Reshaping a nanobody against a Cuscuta ACB domain protein

The surface this nanobody covers consists of helices and neighbouring loops on an ACB domain-containing protein from Cuscuta sect. Cleistogrammica. One loop presents an isoleucine and a phenylalanine, while the helices mix greasy, polar and charged side chains.

Target sequence: MGLKEEFEEHAAKAKLLPESTPNEDQLILYGLYKQATVGKVNTDRPGIFSMKERAKWDAWKAVEGKTKDEAMNDYITKVKALHETATSS

Starting nanobody: DVQLVESGGGLVNPGGSLRLSCAASGRPFSRRALGWFRQAPGKEREFVVAISPDDEIEDAVSLEGRFTISRDNAKNTVYLQINSLRPEDTAVYYCASNLYLGIRSSDPEDGKIYWGQGTLVTVSS

This is the structural model for those sequences.
Amino acid sequence: MGLKEEFEEHAAKAKLLPESTPNEDQLILYGLYKQATVGKVNTDRPGIFSMKERAKWDAWKAVEGKTKDEAMNDYITKVKALHETATSS
Amino acid sequence: DVQLVESGGGLVNPGGSLRLSCAASGRPFSRRALGWFRQAPGKEREFVVAISPDDEIEDAVSLEGRFTISRDNAKNTVYLQINSLRPEDTAVYYCASNLYLGIRSSDPEDGKIYWGQGTLVTVSS
């Protein structure tokens, strides 16, 4: 199983995380997913009145220094950790 | 369901100053992006200034810093100070609110923009 296949497997598993998963963690996953699939941010920062899109953009910007492969690995690691936390509670 | 009520509009002379107030009710005020928009007759509503929950301020560059936003969380109120008024500033001024609860929130108020009814500012020519 290659890195991209494992990444896609964990993207599917991320959809199964409970709604109680902290928003900060969900933003981290969003940013890593965008970095893994698109690369560094390529749009302007949304205005403060577009709060959700701005939070998503900031999460993506925060990981722009990672390669796509690094972002895939970090994403996989984060999804595994969040599922472990969800099953431990 | 948040309700926004503006006040403080009126007739002013060019070069004058005016302070608008917007009282908010509903969910906690401190979690909202709050802002002021305006609509001149026959024109589309335009952005003036906004303040984030973290007190970050964004203003429309074309207004040359003449519009200052502030808020008082204890009074659930946001203010707009307008200085050096010009006839082209004549408009209905709207207070607005945007609430963000989470990237995956199913709450119907998440991301919804709430508008006040507006207060008219007229700058005599």
């Amino acid at each position: 199983m290659g890195l991209k296949e494992e990444f896609e497997e964990h993207a599917a598993k991320a959809k199964l995380l409970p709604e109680s998963t902290p928003n900060e963690d969900q933003l981290i996953l969003y940013g890593l997913y965008k970095q893994a699939t698109v690369g560094k941010v390529n749009t302007d920062r949304p205005g403060i009145f577009s709060m959700k899109e701005r939070a998503k953009w900031d999460a993506w910007k925060a990981v722009e220094g990672k390669t796509k492969d690094e972002a895939m690995n970090d994403y996989i690691t984060k999804v595994k950790a969040l599922h472990e936390t969800a099953t431990s509670s | 369901d948040v309700q926004l009520v503006e006040s403080g509009g009126g007739l002013v002379n060019p070069g004058g100053s005016l302070r608008l107030s917007c009282a908010a009710s509903g969910r906690p005020f401190s979690r909202r992006a709050l802002g002021w928009f305006r609509q001149a007759p026959g024109k589309e509503r335009e952005f003036v200034v906004a303040i984030s929950p973290d007190d970050e301020i964004e203003d429309a560059v074309s207004l040359e810093g003449r519009f200052t936003i502030s808020r008082d969380n204890a009074k659930n109120t946001v203010y707009l100070q307008i200085n050096s008024l010009r006839p082209e500033d004549t408009a209905v001024y709207y207070c607005a609110s945007n609430l963000y609860l989470g990237i995956r929130s199913s709450d119907p108020e998440d991301g919804k923009i709430y508008w006040g009814q507006g207060t008219l500012v007229t700058v005599s020519s």

Every structure and binding change here comes from a computer prediction, with nothing measured at the bench. Residues are numbered sequentially along each chain, without an antibody numbering scheme. Each mutant is compared with the baseline, the best design so far, and swaps are always in the nanobody.

What happens with L to M at position 34 and P to F at position 53? L34 in CDR1 grazes the target's F49, and P53 in CDR2 rests on its M51. Computed binding goes down. The new residues touch the same partners, but the nanobody's N98 loses its hydrogen bond to the F49 backbone, perhaps because the swaps disturb the local fit.

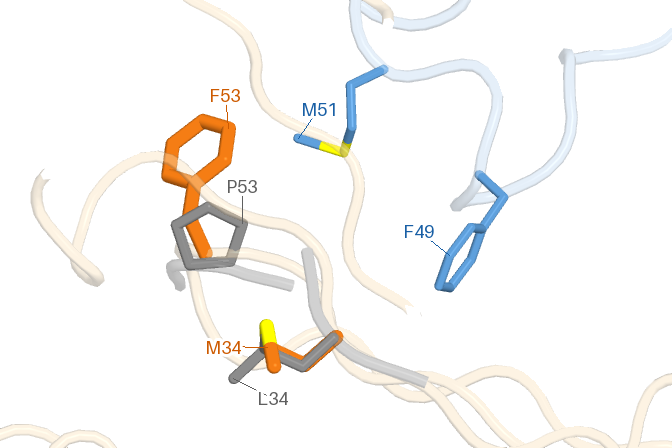
P to F at 53 and L to M at 34 near target F49 and M51, with old side chains gray, new ones orange and target residues blue. In every panel, a dashed line is a polar contact in that particular model; some don't hold up in repeat predictions, and the text doesn't count them.

How about Y to F at position 100 and R to Y at position 104, both in CDR3? Y100 hydrogen-bonds to target N23 and lies against M51, K52 and A55, while R104 contacts target Q26. Computed binding holds about level. F100 keeps the packing without the hydrogen bond, and Y104 adds a backbone bond to Q26. The tyrosine hydroxyl at 100 may be dispensable.

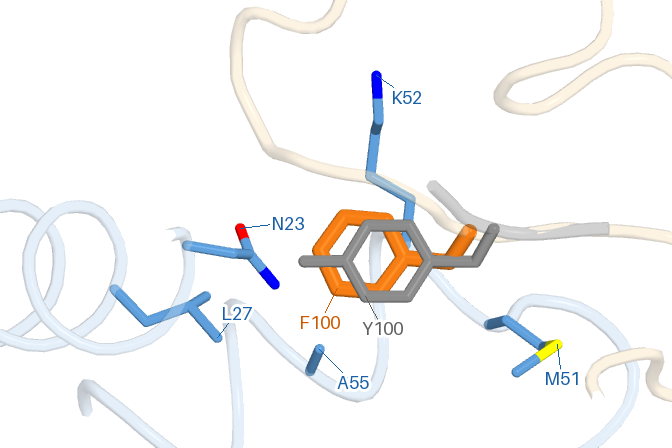
Y to F at 100, with target N23, L27, M51, K52 and A55.

What of G to M at position 35 and Y to I at position 100? G35 in CDR1 skims target F49, and Y100 spans N23 and the M51 helix. Computed binding goes down sharply. The model finds no reliable arrangement for the complex. Crowding at 35 or loss of the flat ring at 100 could be responsible.

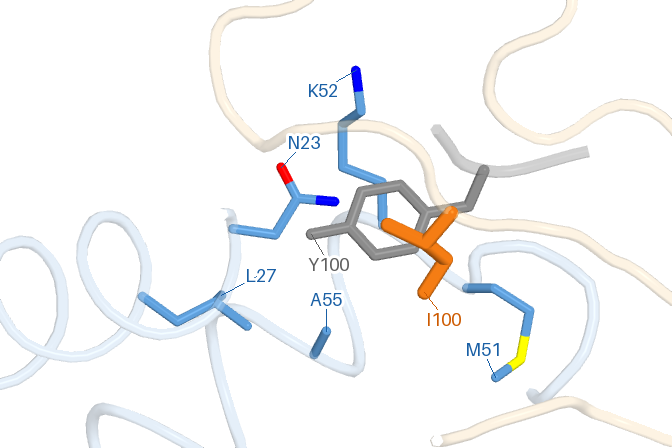
Y to I at 100, with target N23, M51, K52 and A55.

What follows from Y to R at position 100 and S to R at position 106? Y100 lies against target K52, and S106 in CDR3 brushes target E19. Here computed binding goes down steeply, leaving no dependable model of the complex. A positive charge replacing a ring beside K52 is a plausible cause, though R106 may contribute.

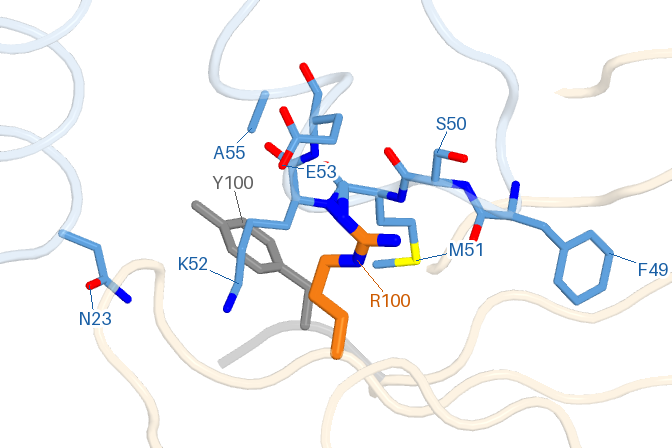
Y to R at 100, with target N23, M51, K52 and A55.

What about E to V at position 58 and I to Y at position 103? E58 in CDR2 packs against target I48 and hydrogen-bonds to its backbone. I103 in CDR3 sits among target Q26, L27, Y30 and K56, its backbone bonded to N23. Computed binding goes down. Y103 keeps those contacts, but valine cannot make glutamate's hydrogen bond, and the nanobody's N98 switches its bond from F49 to M51. A looser hold on the target loop may explain the drop.

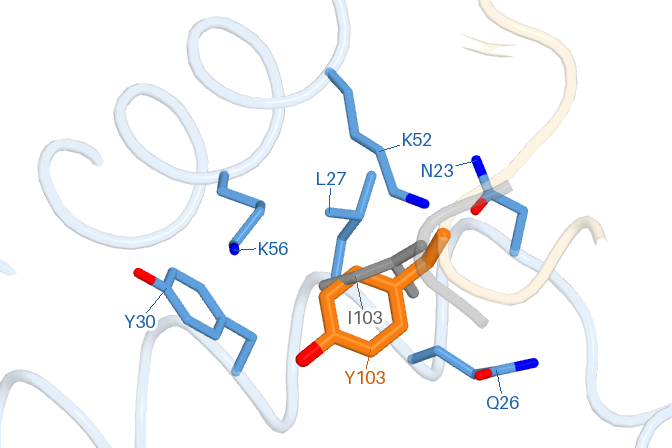
I to Y at 103, with target Q26, L27, Y30 and K56.

How does the design respond to R to Y at position 32 and P to G at position 53? R32 in CDR1 only grazes target M51, whereas P53 rests on it. Computed binding is essentially unchanged. Y32 remains peripheral and G53 makes no lasting contact, suggesting that the proline's packing matters little.

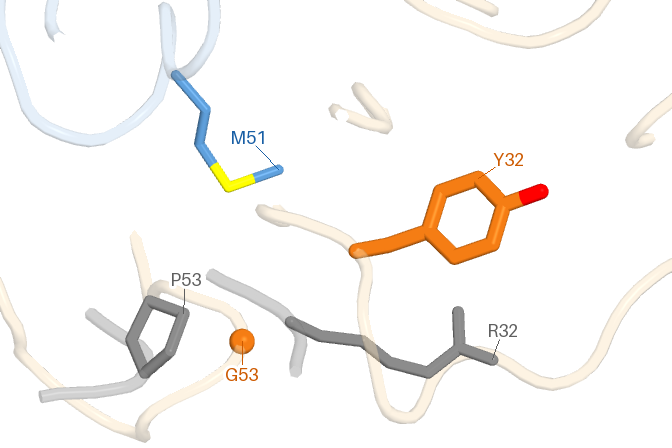
R to Y at 32 and P to G at 53, with target M51.

What comes of L to I at position 34 and A to E at position 96? L34 skims target F49, and A96 in CDR3 sits directly against it. Computed binding goes down, and the model cannot place the nanobody with confidence. A charged carboxylate probably suits that phenyl ring poorly, although I34 is not ruled out.

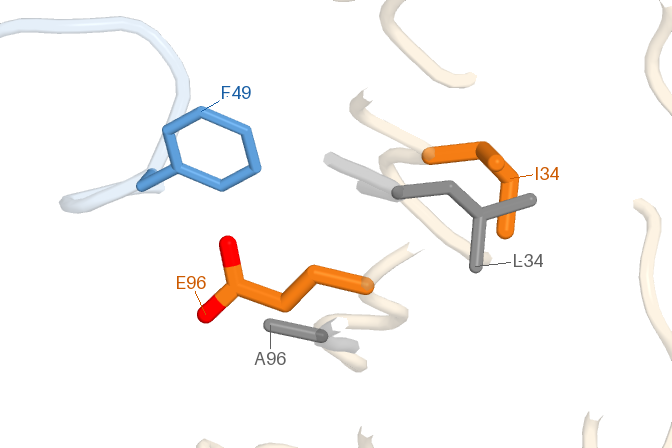
A to E at 96 and L to I at 34, with target F49.

What do I to T at position 57 and I to L at position 103 do? I57 in CDR2 has no lasting target contact, while I103 nestles among target Q26, L27, Y30 and K56. Computed binding goes up, and this mutant becomes the baseline. T57 brushes target I48, and L103 keeps isoleucine's partners. Leucine's different branching may fit better, but the contacts do not show which swap helps.

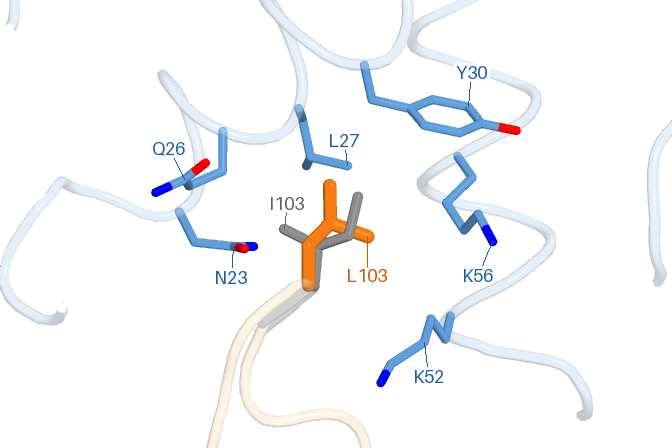
I to L at 103, with target Q26, L27, Y30 and K56.

On this baseline, what about Y to F at position 100 and R to L at position 104? Y100 bonds to target N23, and R104 leans on target Q26. Computed binding stays about the same. F100 keeps its packing, L104 reaches E19 as well as Q26, and L103 gains K52, while the nanobody's D110 loses its salt bridge to K52. Gains and losses may cancel.

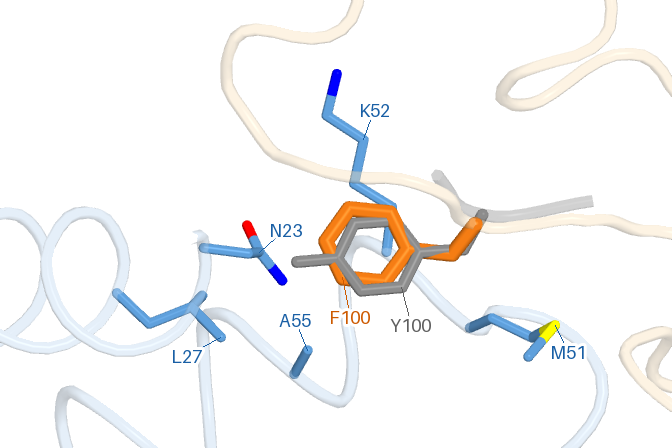
Y to F at 100, with target N23, M51, K52 and A55.

What results from L to I at position 103 and S to D at position 106? L103 packs among target Q26, L27, Y30 and K56, and in this baseline S106 hydrogen-bonds to target E19. Computed binding goes down. I103 keeps the same partners, but D106 puts a negative charge near E19. Repulsion is a likely factor, and the return to isoleucine may also cost something.

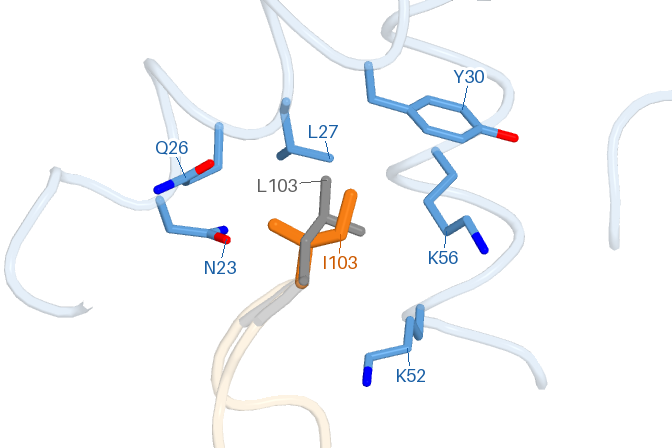
L to I at 103, with target Q26, L27, Y30 and K56.

And P to K at position 53 with G to A at position 102? P53 rests on target M51, and G102 in CDR3 skims target N23 and K52. There is no real change in computed binding. K53 makes no lasting contact, while A102 packs against N23 and bonds through its backbone to K52. A methyl group apparently fits here.

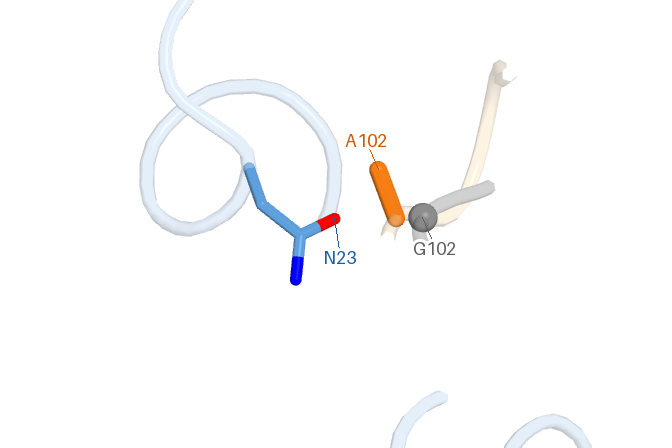
G to A at 102, with target N23.

How do N to M at position 98 and G to Y at position 102 fare? N98 in CDR3 packs against target F49 and bonds to its backbone, while G102 grazes N23 and K52. Computed binding goes down a long way. The nanobody shifts, M98 lacks the hydrogen bond, and Y102 presses against M51, K52 and A55, which Y100 also uses. The nanobody's A33 and P53 lose M51. Both crowding and the missing bond could contribute.

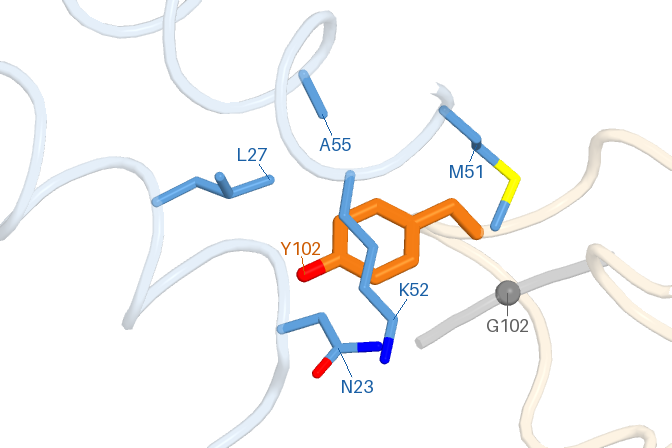
G to Y at 102, the old binder overlaid on the new pose, with target N23, L27, M51, K52 and A55.

What about R to L at position 31 and Y to F at position 100? R31 in CDR1 brushes target M51, and Y100 packs there while bonding to N23. Computed binding goes up, making this the new baseline. L31 stays peripheral and F100 keeps the ring's packing. L103 trades Y30 for K52, and D110 loses its salt bridge. Earlier F100 mutants were neutral, so L31 or the combination may matter, but the contacts offer no clear reason.

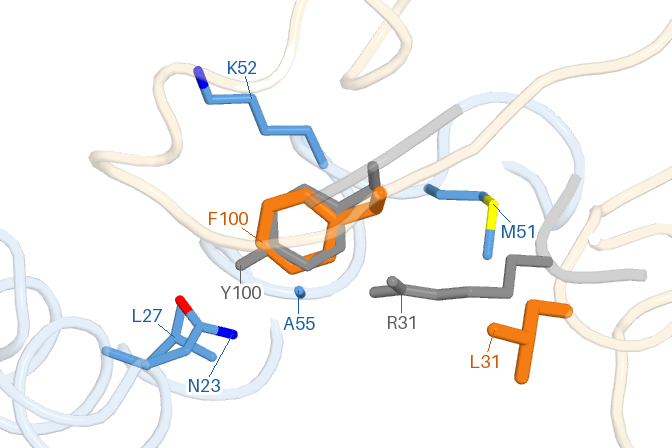
Y to F at 100 and R to L at 31, with target N23, M51, K52 and A55.

What is the effect of L to F at position 34 and L to D at position 101? L34 skims target F49, and L101 in CDR3 skims target N23. Computed binding goes down. Both contacts stay marginal, and L103 loses K52. Either swap might alter how the nanobody supports its loops, but the contacts explain little.

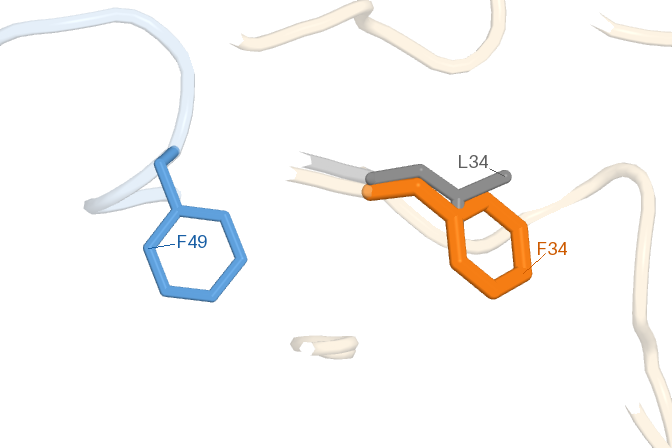
L to F at 34, with target F49.

How about P to L at position 28 and S to T at position 106? P28 in CDR1 has no lasting target contact, and S106 now only grazes target E19. Computed binding goes up, and both swaps join the baseline. L28 stays off the target and T106 still just grazes E19, so the contacts leave the gain unexplained.

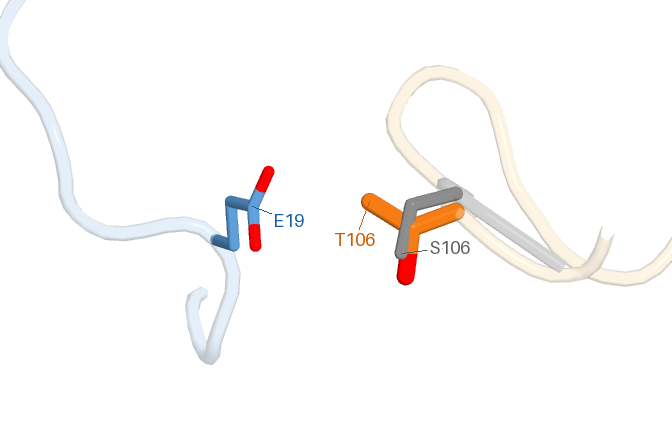
S to T at 106, with target E19.

What happens with F to Y at position 100 and G to N at position 102? F100 lies against target M51, K52 and A55, and G102 brushes N23. Computed binding goes down. Y100 regains its bond to N23 and N102 packs there too, but the nanobody's E56 and E58 lose packing against target I48 and G47, respectively. Extra bulk near N23 may ease CDR2 away.

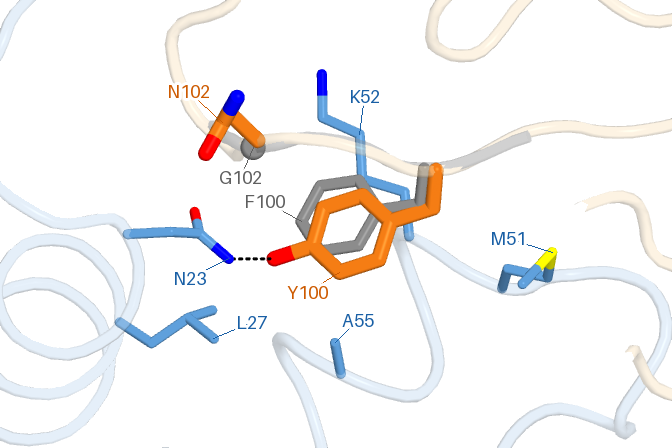
F to Y at 100 and G to N at 102, with target N23, M51, K52 and A55.

The best design carries L28, L31, T57, F100, L103 and T106. Its predicted binding is far above the start's, and its interface is modelled with confidence.

Final nanobody: DVQLVESGGGLVNPGGSLRLSCAASGRLFSLRALGWFRQAPGKEREFVVAISPDDETEDAVSLEGRFTISRDNAKNTVYLQINSLRPEDTAVYYCASNLFLGLRSTDPEDGKIYWGQGTLVTVSS

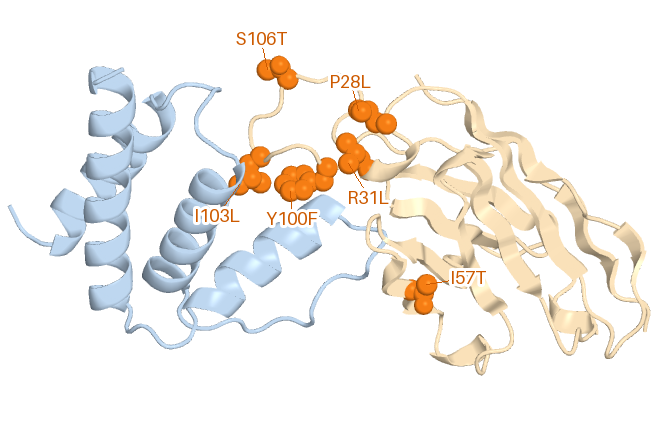
The whole final complex, with the target pale blue, the nanobody pale orange and changed side chains as orange spheres.

The predictions favor a binder that surrounds target F49 with nonpolar side chains (A33, F37, A96 and I113) and holds the loop's backbone through N98 and E58, while E56 pairs with target R54. On the helices, they favor an aromatic ring at 100 against M51, K52 and A55, with no hydroxyl required, and leucine at 103 against Q26, L27 and K56. Position 102 seems best kept small, and 106 small and uncharged, whereas 53 and 104 allow some variety.

Because the swaps come in pairs, the warnings are tentative. The predictions discourage replacing L34, adding bulk at 35, putting charge against F49 or an acid beside E19, and giving up the ring at 100 or the hydrogen bonds from 58 and 98.